# A minibinder for a Campylobacterales VWA-like domain-containing protein

The starting design is a 64-residue minibinder that lays two helices against a VWA-like domain-containing protein from Campylobacterales.

Target sequence: MNLDNARKLVDIETNQKLTQGKTKLMLENPYFGTLATSLELRPNTHISSIHNRGDVMEYNDEYLEVLSVNEVSTLLANAAMHQALFHSERGRGKVSSVWQLASDYAINDLLVQNGFMLPPMANYSDRFEMLYAEQIYTILVGELDLKENEEENQEERESEQISEEELPEALLAQEEYEMLLEQLLSKMEKQGEFPRGIERFVTSKQSAQIAWRDQLYRYVNAHAKSDYKMFPPSKKHLYRGMALPSITGEELKIIVAIDTSASIDDQLLELFLAELYEIMQVFPHYIIELIECDAKIQNIQRLTPLEPLESTVKGGGGTDFCPVFEYIEGLHEDFKFVIYFTDGMGMFPSFEPLIDVLWVMPTGEIAVPFGEVIKISI

Starting design: DLYIHKQFLALLRLMKDTIYDSIEYIEEIEKEGDPEKIEKGYRDLEIYVQIWQKIKELYREYLQ

Here is the predicted structure of the unmutated complex.
Amino acid sequence: MNLDNARKLVDIETNQKLTQGKTKLMLENPYFGTLATSLELRPNTHISSIHNRGDVMEYNDEYLEVLSVNEVSTLLANAAMHQALFHSERGRGKVSSVWQLASDYAINDLLVQNGFMLPPMANYSDRFEMLYAEQIYTILVGELDLKENEEENQEERESEQISEEELPEALLAQEEYEMLLEQLLSKMEKQGEFPRGIERFVTSKQSAQIAWRDQLYRYVNAHAKSDYKMFPPSKKHLYRGMALPSITGEELKIIVAIDTSASIDDQLLELFLAELYEIMQVFPHYIIELIECDAKIQNIQRLTPLEPLESTVKGGGGTDFCPVFEYIEGLHEDFKFVIYFTDGMGMFPSFEPLIDVLWVMPTGEIAVPFGEVIKISI
Amino acid sequence: DLYIHKQFLALLRLMKDTIYDSIEYIEEIEKEGDPEKIEKGYRDLEIYVQIWQKIKELYREYLQ
Repeated sequence: MNLDNARKLVDIETNQKLTQGKTKLMLENPYFGTLATSLELRPNTHISSIHNRGDVMEYNDEYLEVLSVNEVSTLLANAAMHQALFHSERGRGKVSSVWQLASDYAINDLLVQNGFMLPPMANYSDRFEMLYAEQIYTILVGELDLKENEEENQEERESEQISEEELPEALLAQEEYEMLLEQLLSKMEKQGEFPRGIERFVTSKQSAQIAWRDQLYRYVNAHAKSDYKMFPPSKKHLYRGMALPSITGEELKIIVAIDTSASIDDQLLELFLAELYEIMQVFPHYIIELIECDAKIQNIQRLTPLEPLESTVKGGGGTDFCPVFEYIEGLHEDFKFVIYFTDGMGMFPSFEPLIDVLWVMPTGEIAVPFGEVIKISI
Repeated sequence: DLYIHKQFLALLRLMKDTIYDSIEYIEEIEKEGDPEKIEKGYRDLEIYVQIWQKIKELYREYLQ
């Protein structure tokens, strides 16, 4: 045995697994891999496995050496998510050991949903499926019988007791959390997709934005199924705008109606147009009949890949959905469905149209007589 | 069970340190040029590496 080979064997076992784990994570799950690049990796002989603190992942060398590259990759993803979700900051004022366990349960459920292999000793239970760390913490506190600490810490418990008056501080932390999550979502969006189950970690507003974009994409893709029947792309490739070249066959042929009534402000209109642009980037072959309508149709444009969207005309009148559906009934072309961008406050047709309708609204409080509703948040 | 886990980690650490110490020892005795010491040093190093690898296999089996 060569001395250099023996030294490399022992040295490479630890460092090589960390490098291989990061590389595998970057190749197979780029959003987690990108997040993991900001981690500081520190060996620590005084711990039995892993300890995460802020941007630092501490690890026991001997523990890592017996794990597979897949399991090390999972540990890196776990540490990256603790940092990205600001679990150190969110744990302030909580029982540290219980919080660390709760935050681990939440992340490991996300990782299992995304196909990661958990290492031995990982904190995981399917009873916490789709829960975030604060929910799990509350459950664990109740089960761990923190009342056993009452005899030991009677006066501390009275000063540490969580009350509803501490909710304002939790709300301030929630606002900081929402800002940081928006940064995380922006990072992940640059990677081209979101992990499954990420919505559990976002506020209702941010969760609604992720969910409506995903619902819109699924609806559009399902109704364009014939265009992709022979080559169903993975959702990841299609979302990144990776068009299947040479797809011959039916175009995505849809109607898009935009409510231009006085209640639709410029910010909401820009949101509607942004999502229309995204749909146009995903599908290489489309015909979109774009209709701008308040109380009456104000403009009609036909959009194709050769003729990009021009600026919409602001209406400013009342809201009546009937003119759009009357126009559609007069068409001698077969459109697959209608997307109707509106605040939902208007006059609906008396009968359900023959064409499928997808309503896209800033609120879900308004019931529609037909079609499906997707709520978006401003 | 945590106790046994910690004992495996400690034993693996000890063997790793033993391998490093063995490498340093061989580097020193190679300067002296005694062929029997050098040969024994390399045999011992190979044994330590084999023991270290076997303990890793046992620990992995324990974790399963």

Binder helix 1 runs from the target's Ser48 loop, past acidic Glu62 and Glu65, to the target helix bearing Leu3, Arg7, Val10 and Asp11. Helix 2 returns across target Met1, Glu13, Val66 and Glu71 to Pro120 and Met121.

All structures and binding effects here are computed predictions, not laboratory measurements. Each mutant is built on and compared with the incumbent, the best design so far.

## 1. Arg13Met + Lys16His

What follows when Arg13Met + Lys16His replaces two positive residues in helix 1?

Prediction: The mutant ranks worse, and the starting design stays. Binder Met13 touches target Thr45 instead of Glu62. Binder His16 hydrogen-bonds to target Glu62 and Glu65 but lacks lysine's salt bridge to Glu65. Removing positive charge beside this acidic patch is a plausible cost, though the mutations are not tested separately.

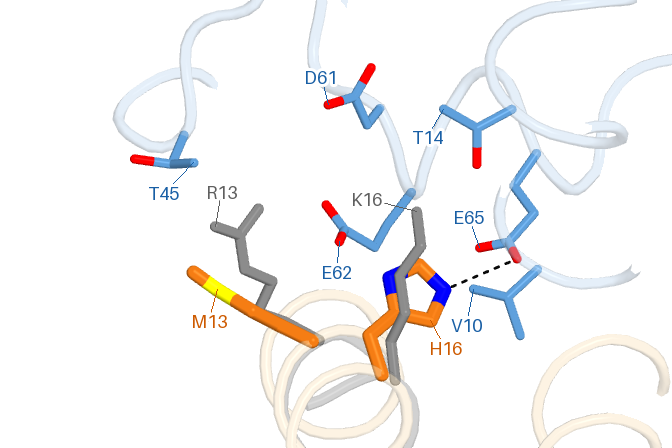
Arg13Met + Lys16His near target Thr45, Glu62 and Glu65, with old side chains gray, new ones orange and target residues blue. Each close-up shows one of several predicted models, with close polar atoms joined by dashes; only those that persist from model to model count as bonds in the text.

## 2. Leu9Met + Lys16Pro

How does helix 1 take Leu9Met + Lys16Pro?

Prediction: The pair is computed to be unfavorable and is dropped. Binder Leu9 rests against target Ser48, Asn60, Glu62 and Tyr63, whereas methionine retains only Glu62. Binder Pro16 touches target Thr14, giving up Val10 and the Glu65 salt bridge. Proline, lacking a backbone amide hydrogen, may also strain the helix.

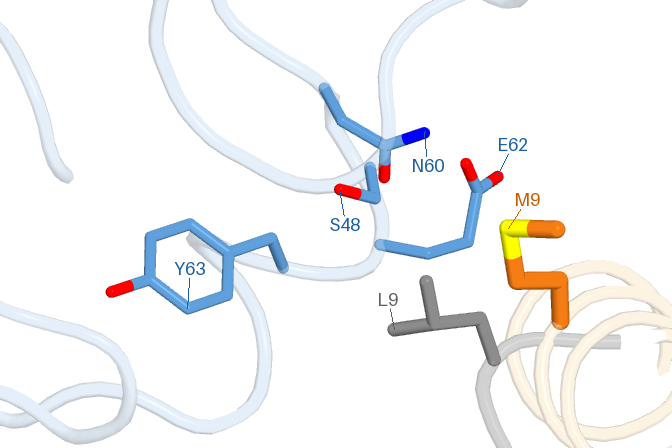
Leu9Met beside target Ser48, Asn60, Glu62 and Tyr63.

## 3. Ile19Gly + Tyr42Met

What does Ile19Gly + Tyr42Met, one mutation in each helix, do?

Prediction: It ranks far worse and is discarded. In the incumbent, binder Ile19 meets target Val10 and binder Tyr42 meets target Leu3. The mutant cannot be placed reliably on the target, so its contacts are unknown. Glycine could both leave a hydrophobic gap and loosen helix 1.

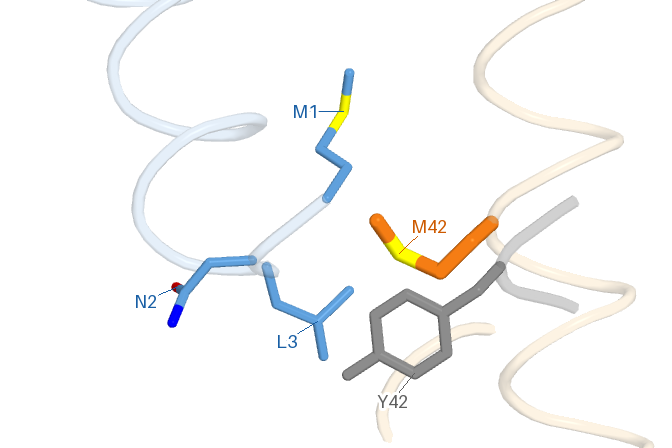
Tyr42Met laid onto the earlier design's pose, near target Met1, Asn2 and Leu3.

## 4. Leu12Glu + Glu27Asp

Leu12Glu + Glu27Asp adds one acidic side chain to helix 1 and shortens another. How does it fare?

Prediction: This is a predicted loss, leaving the incumbent in place. Binder Glu12 still touches target Glu62 but brings negative charge close to target Glu65. Binder Asp27 loses glutamate's salt bridge to target Arg7. Repulsion and reduced reach may both contribute.

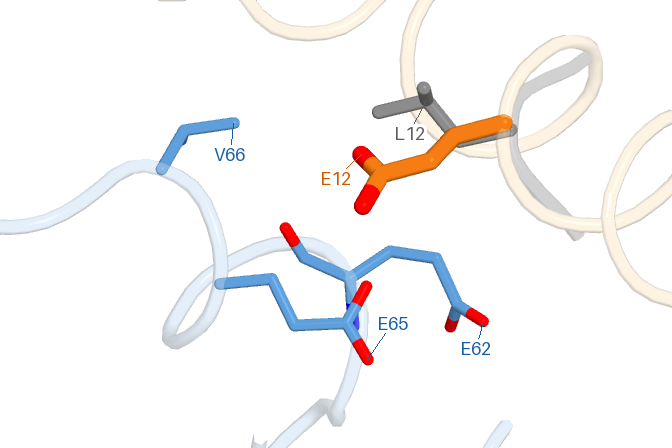
Leu12Glu near target Glu62, Glu65 and Val66.

## 5. Leu9Gln + Tyr42Lys

What comes of the more polar side chains in Leu9Gln + Tyr42Lys?

Prediction: The mutant ranks better and becomes the incumbent. Binder Gln9 hydrogen-bonds to target Asn60 and the Ser48 backbone, which leucine's side chain cannot do. Binder Lys6 also gains hydrogen bonds to the target backbone at Thr45 and Ile47. In helix 2, Lys42 gives up tyrosine's contact with target Leu3 and only grazes Met1. A better polar match to the target loop may help, but neither mutation can be credited alone.

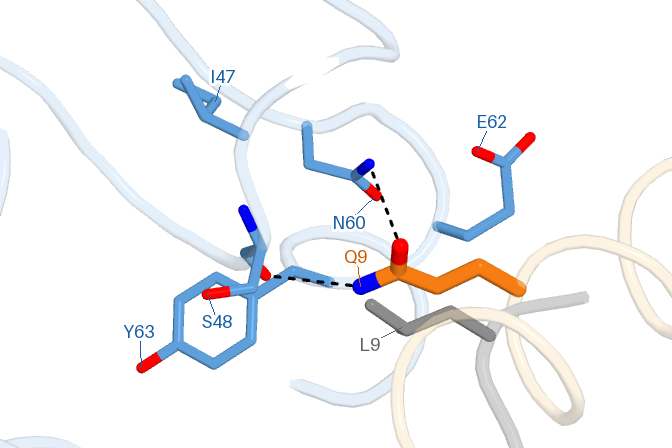
Leu9Gln with target Ser48, Asn60 and Glu62.

## 6. Tyr20Arg + Tyr62Trp

How does replacing a tyrosine in each helix, through Tyr20Arg + Tyr62Trp, turn out?

Prediction: The calculation favors it, and both mutations carry forward. Binder Tyr20 hydrogen-bonds to target Asp11 and Asn15; arginine instead forms a salt bridge with Asp11 and a hydrogen bond to the target's Val10 backbone. Binder Trp62 reaches target Met121, where tyrosine has no lasting contact. Charge pairing and added hydrophobic contact are both plausible causes.

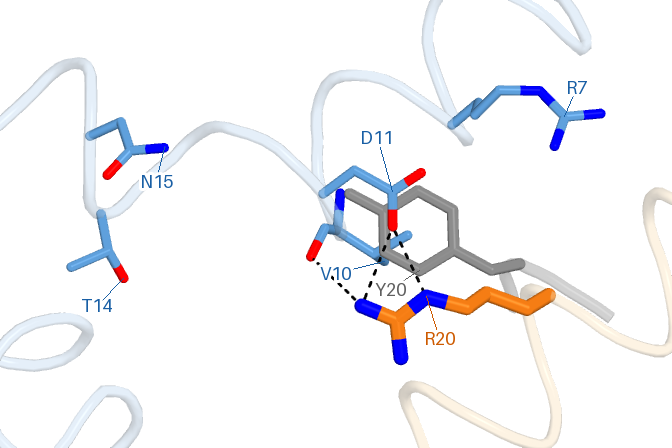
Tyr20Arg beside target Val10, Asp11 and Asn15.

## 7. Arg60Thr + Gln64Leu

What is the effect of Arg60Thr + Gln64Leu, near the binder's C-terminus?

Prediction: A large predicted loss rules it out. Binder Arg60 forms a salt bridge with target Glu71, hydrogen-bonds to the Val66 backbone and leans on Pro120, while threonine merely brushes Val66. The bridge from binder Lys56 to target Glu13 also disappears. Binder position 64 hardly engages the target in either form, so losing arginine is the likelier cause.

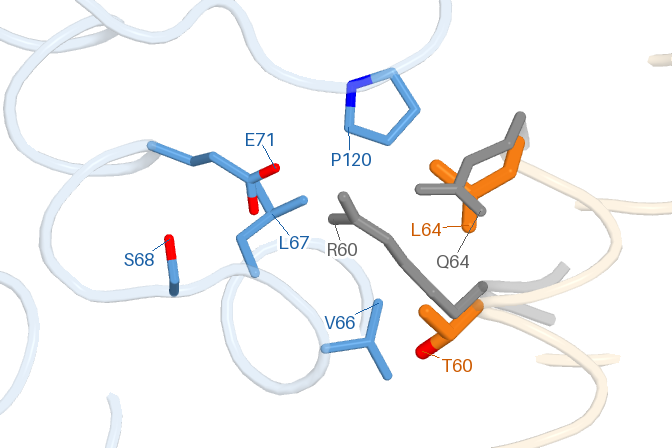
Arg60Thr + Gln64Leu near target Val66, Glu71 and Pro120.

## 8. Gln9Leu + Leu12Ile

Gln9Leu + Leu12Ile restores one original residue and swaps another for its isomer. Where does it rank?

Prediction: It ranks about the same, so the incumbent stays. Binder Leu9 trades glutamine's hydrogen bonds for its earlier packing, while binder His5 picks up a hydrogen bond to the target's Ser48 backbone. Binder Ile12 touches target Glu62 as leucine does. These contacts may compensate, and the tie cautions against crediting Gln9 alone for mutant 5.

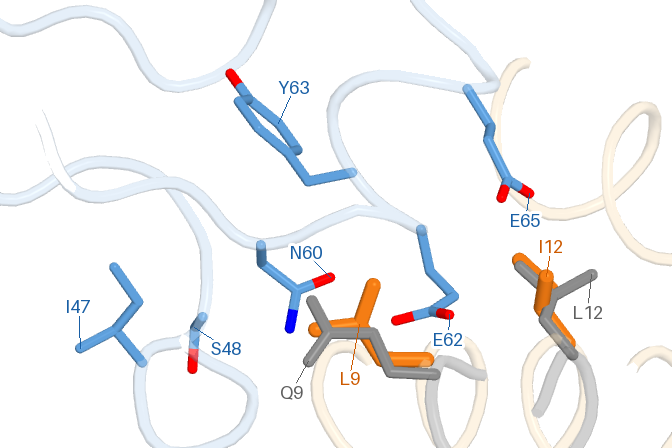
Gln9Leu + Leu12Ile with target Ser48, Asn60, Glu62 and Tyr63.

## 9. Glu27Ile + Gln53Asn

What happens with Glu27Ile + Gln53Asn, which removes a charge and shortens an amide?

Prediction: The mutant is strongly disfavored by the calculation and is not kept. Binder Ile27 cannot form glutamate's salt bridge with target Arg7, although binder Glu24 takes one up. Binder Arg20 loses its hydrogen bond to target Val10, and binder Asn53 loses glutamine's faint contact with target Leu9. The replacement bridge may be a poor substitute, but the contacts do not fully explain so large a drop.

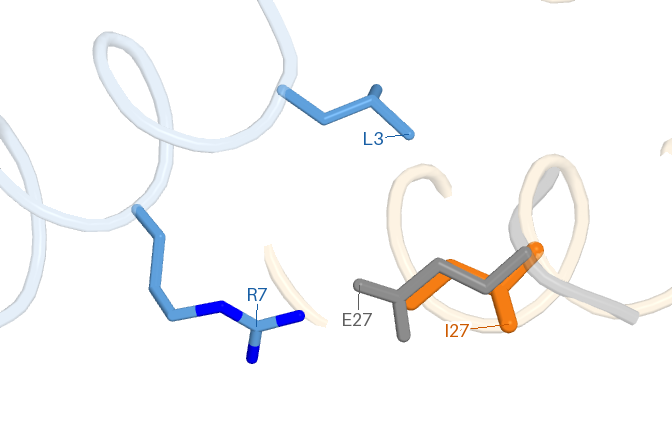
Glu27Ile beside target Leu3 and Arg7.

## 10. Ile26Leu + Leu63Thr

How does Ile26Leu + Leu63Thr, at opposite ends of the interface, compare?

Prediction: It is predicted to impair binding, and the incumbent holds. Binder Leu26 preserves the contact with target Leu3. Binder Thr63 keeps target Pro120 but loses Tyr63 and Met121, and binder Tyr59 also parts from target Tyr63. Threonine is probably too small and polar for this hydrophobic patch.

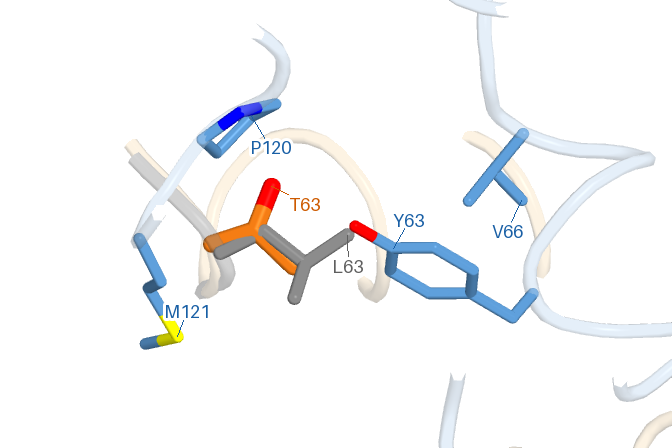
Leu63Thr near target Tyr63, Pro120 and Met121.

## 11. Arg13Lys + Leu63Arg

Arg13Lys + Leu63Arg exchanges one positive residue and adds another. What results?

Prediction: The mutant ranks far worse and is set aside. Binder Lys13 touches target Glu62 without the salt bridge that arginine makes in the incumbent. Binder Arg63 leaves target Tyr63 and Met121 for Glu71 and the Val66 backbone, the incumbent's partners for binder Arg60. Arg60 now lies near positive target Lys17, and binder Gln9 loses target Asn60. The new polar contacts apparently cannot repay these disruptions.

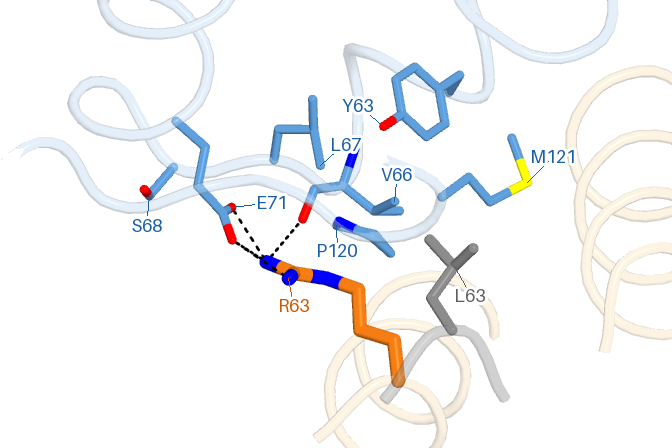
Leu63Arg with target Tyr63, Val66, Glu71 and Met121.

## 12. Lys16Gly + Val49Ile

What does Lys16Gly + Val49Ile, removing one side chain and enlarging another, bring?

Prediction: It is computed to be highly unfavorable and is dropped. Binder Lys16 lies against target Val10 and forms salt bridges with Glu62 and Glu65; glycine scarcely reaches even Val10. Binder Ile49 keeps target Met1 and adds Ala6. The missing lysine, perhaps with a more flexible helix, is the likelier explanation.

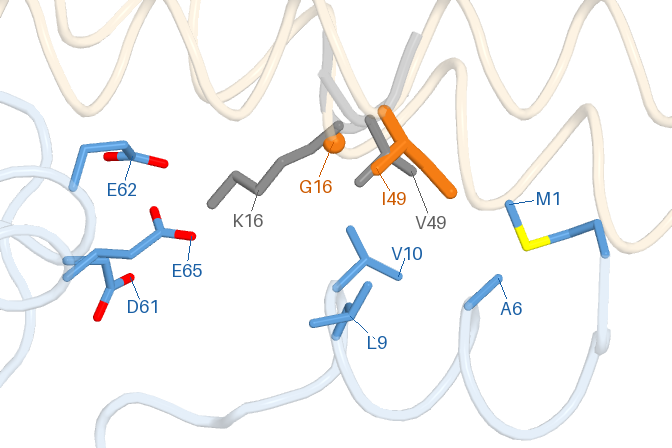
Lys16Gly + Val49Ile near target Met1, Ala6, Val10, Glu62 and Glu65.

## 13. Asp1Ser + Trp52Tyr

How does Asp1Ser + Trp52Tyr, altering the N-terminus and a helix 2 ring, fare?

Prediction: A predicted gain makes it the incumbent. Binder Tyr52 keeps tryptophan's contact with target Leu9, loses Val10 and adds a hydrogen bond to Glu65, which binder Lys56 now touches too. Binder position 1 has no lasting target contact either way. The tyrosine hydroxyl may suit the acidic patch, though removing aspartate's charge could also matter.

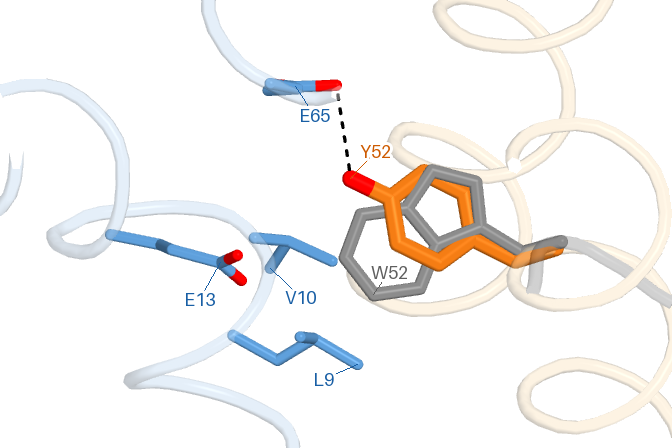
Trp52Tyr beside target Leu9, Val10 and Glu65.

## What the target wants

Mutant 13 is the best design overall. It carries Asp1Ser + Leu9Gln + Tyr20Arg + Tyr42Lys + Trp52Tyr + Tyr62Trp, ranks far better than the start and has a confidently predicted interface.

Final design: SLYIHKQFQALLRLMKDTIRDSIEYIEEIEKEGDPEKIEKGKRDLEIYVQIYQKIKELYREWLQ

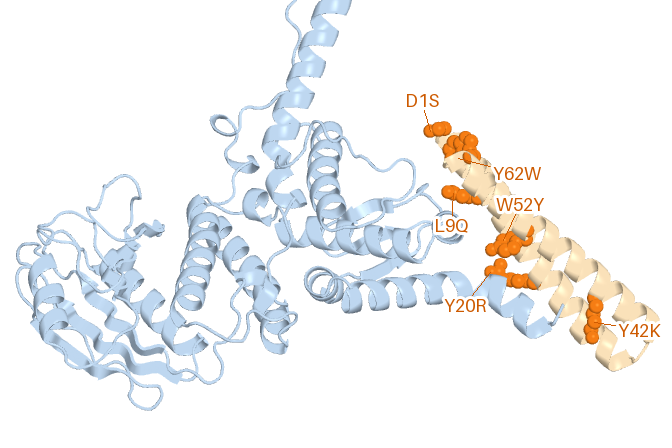
The final complex, with the target pale blue, the binder pale orange and side chains that differ from the start as orange spheres.

Because the mutations come in pairs, preferences at single positions are inferences. The predictions favor long, complementary charges: binder Arg13 and Lys16 at the target's Glu62 and Glu65 patch, and binder Arg20, Glu27, Lys56 and Arg60 opposite target Asp11, Arg7, Glu13 and Glu71, respectively.

They also favor hydrophobic contact, with binder Ile19 on target Val10 and binder Trp62 and Leu63 around target Tyr63, Pro120 and Met121. Binder position 52 suits a ring that can hydrogen-bond to target Glu65, while position 9 appears to accept glutamine or leucine.

The predictions argue against glycine or proline within helix 1, an acid at binder position 12, polar replacements for binder Leu63, and shortening or neutralizing the side chains that form salt bridges.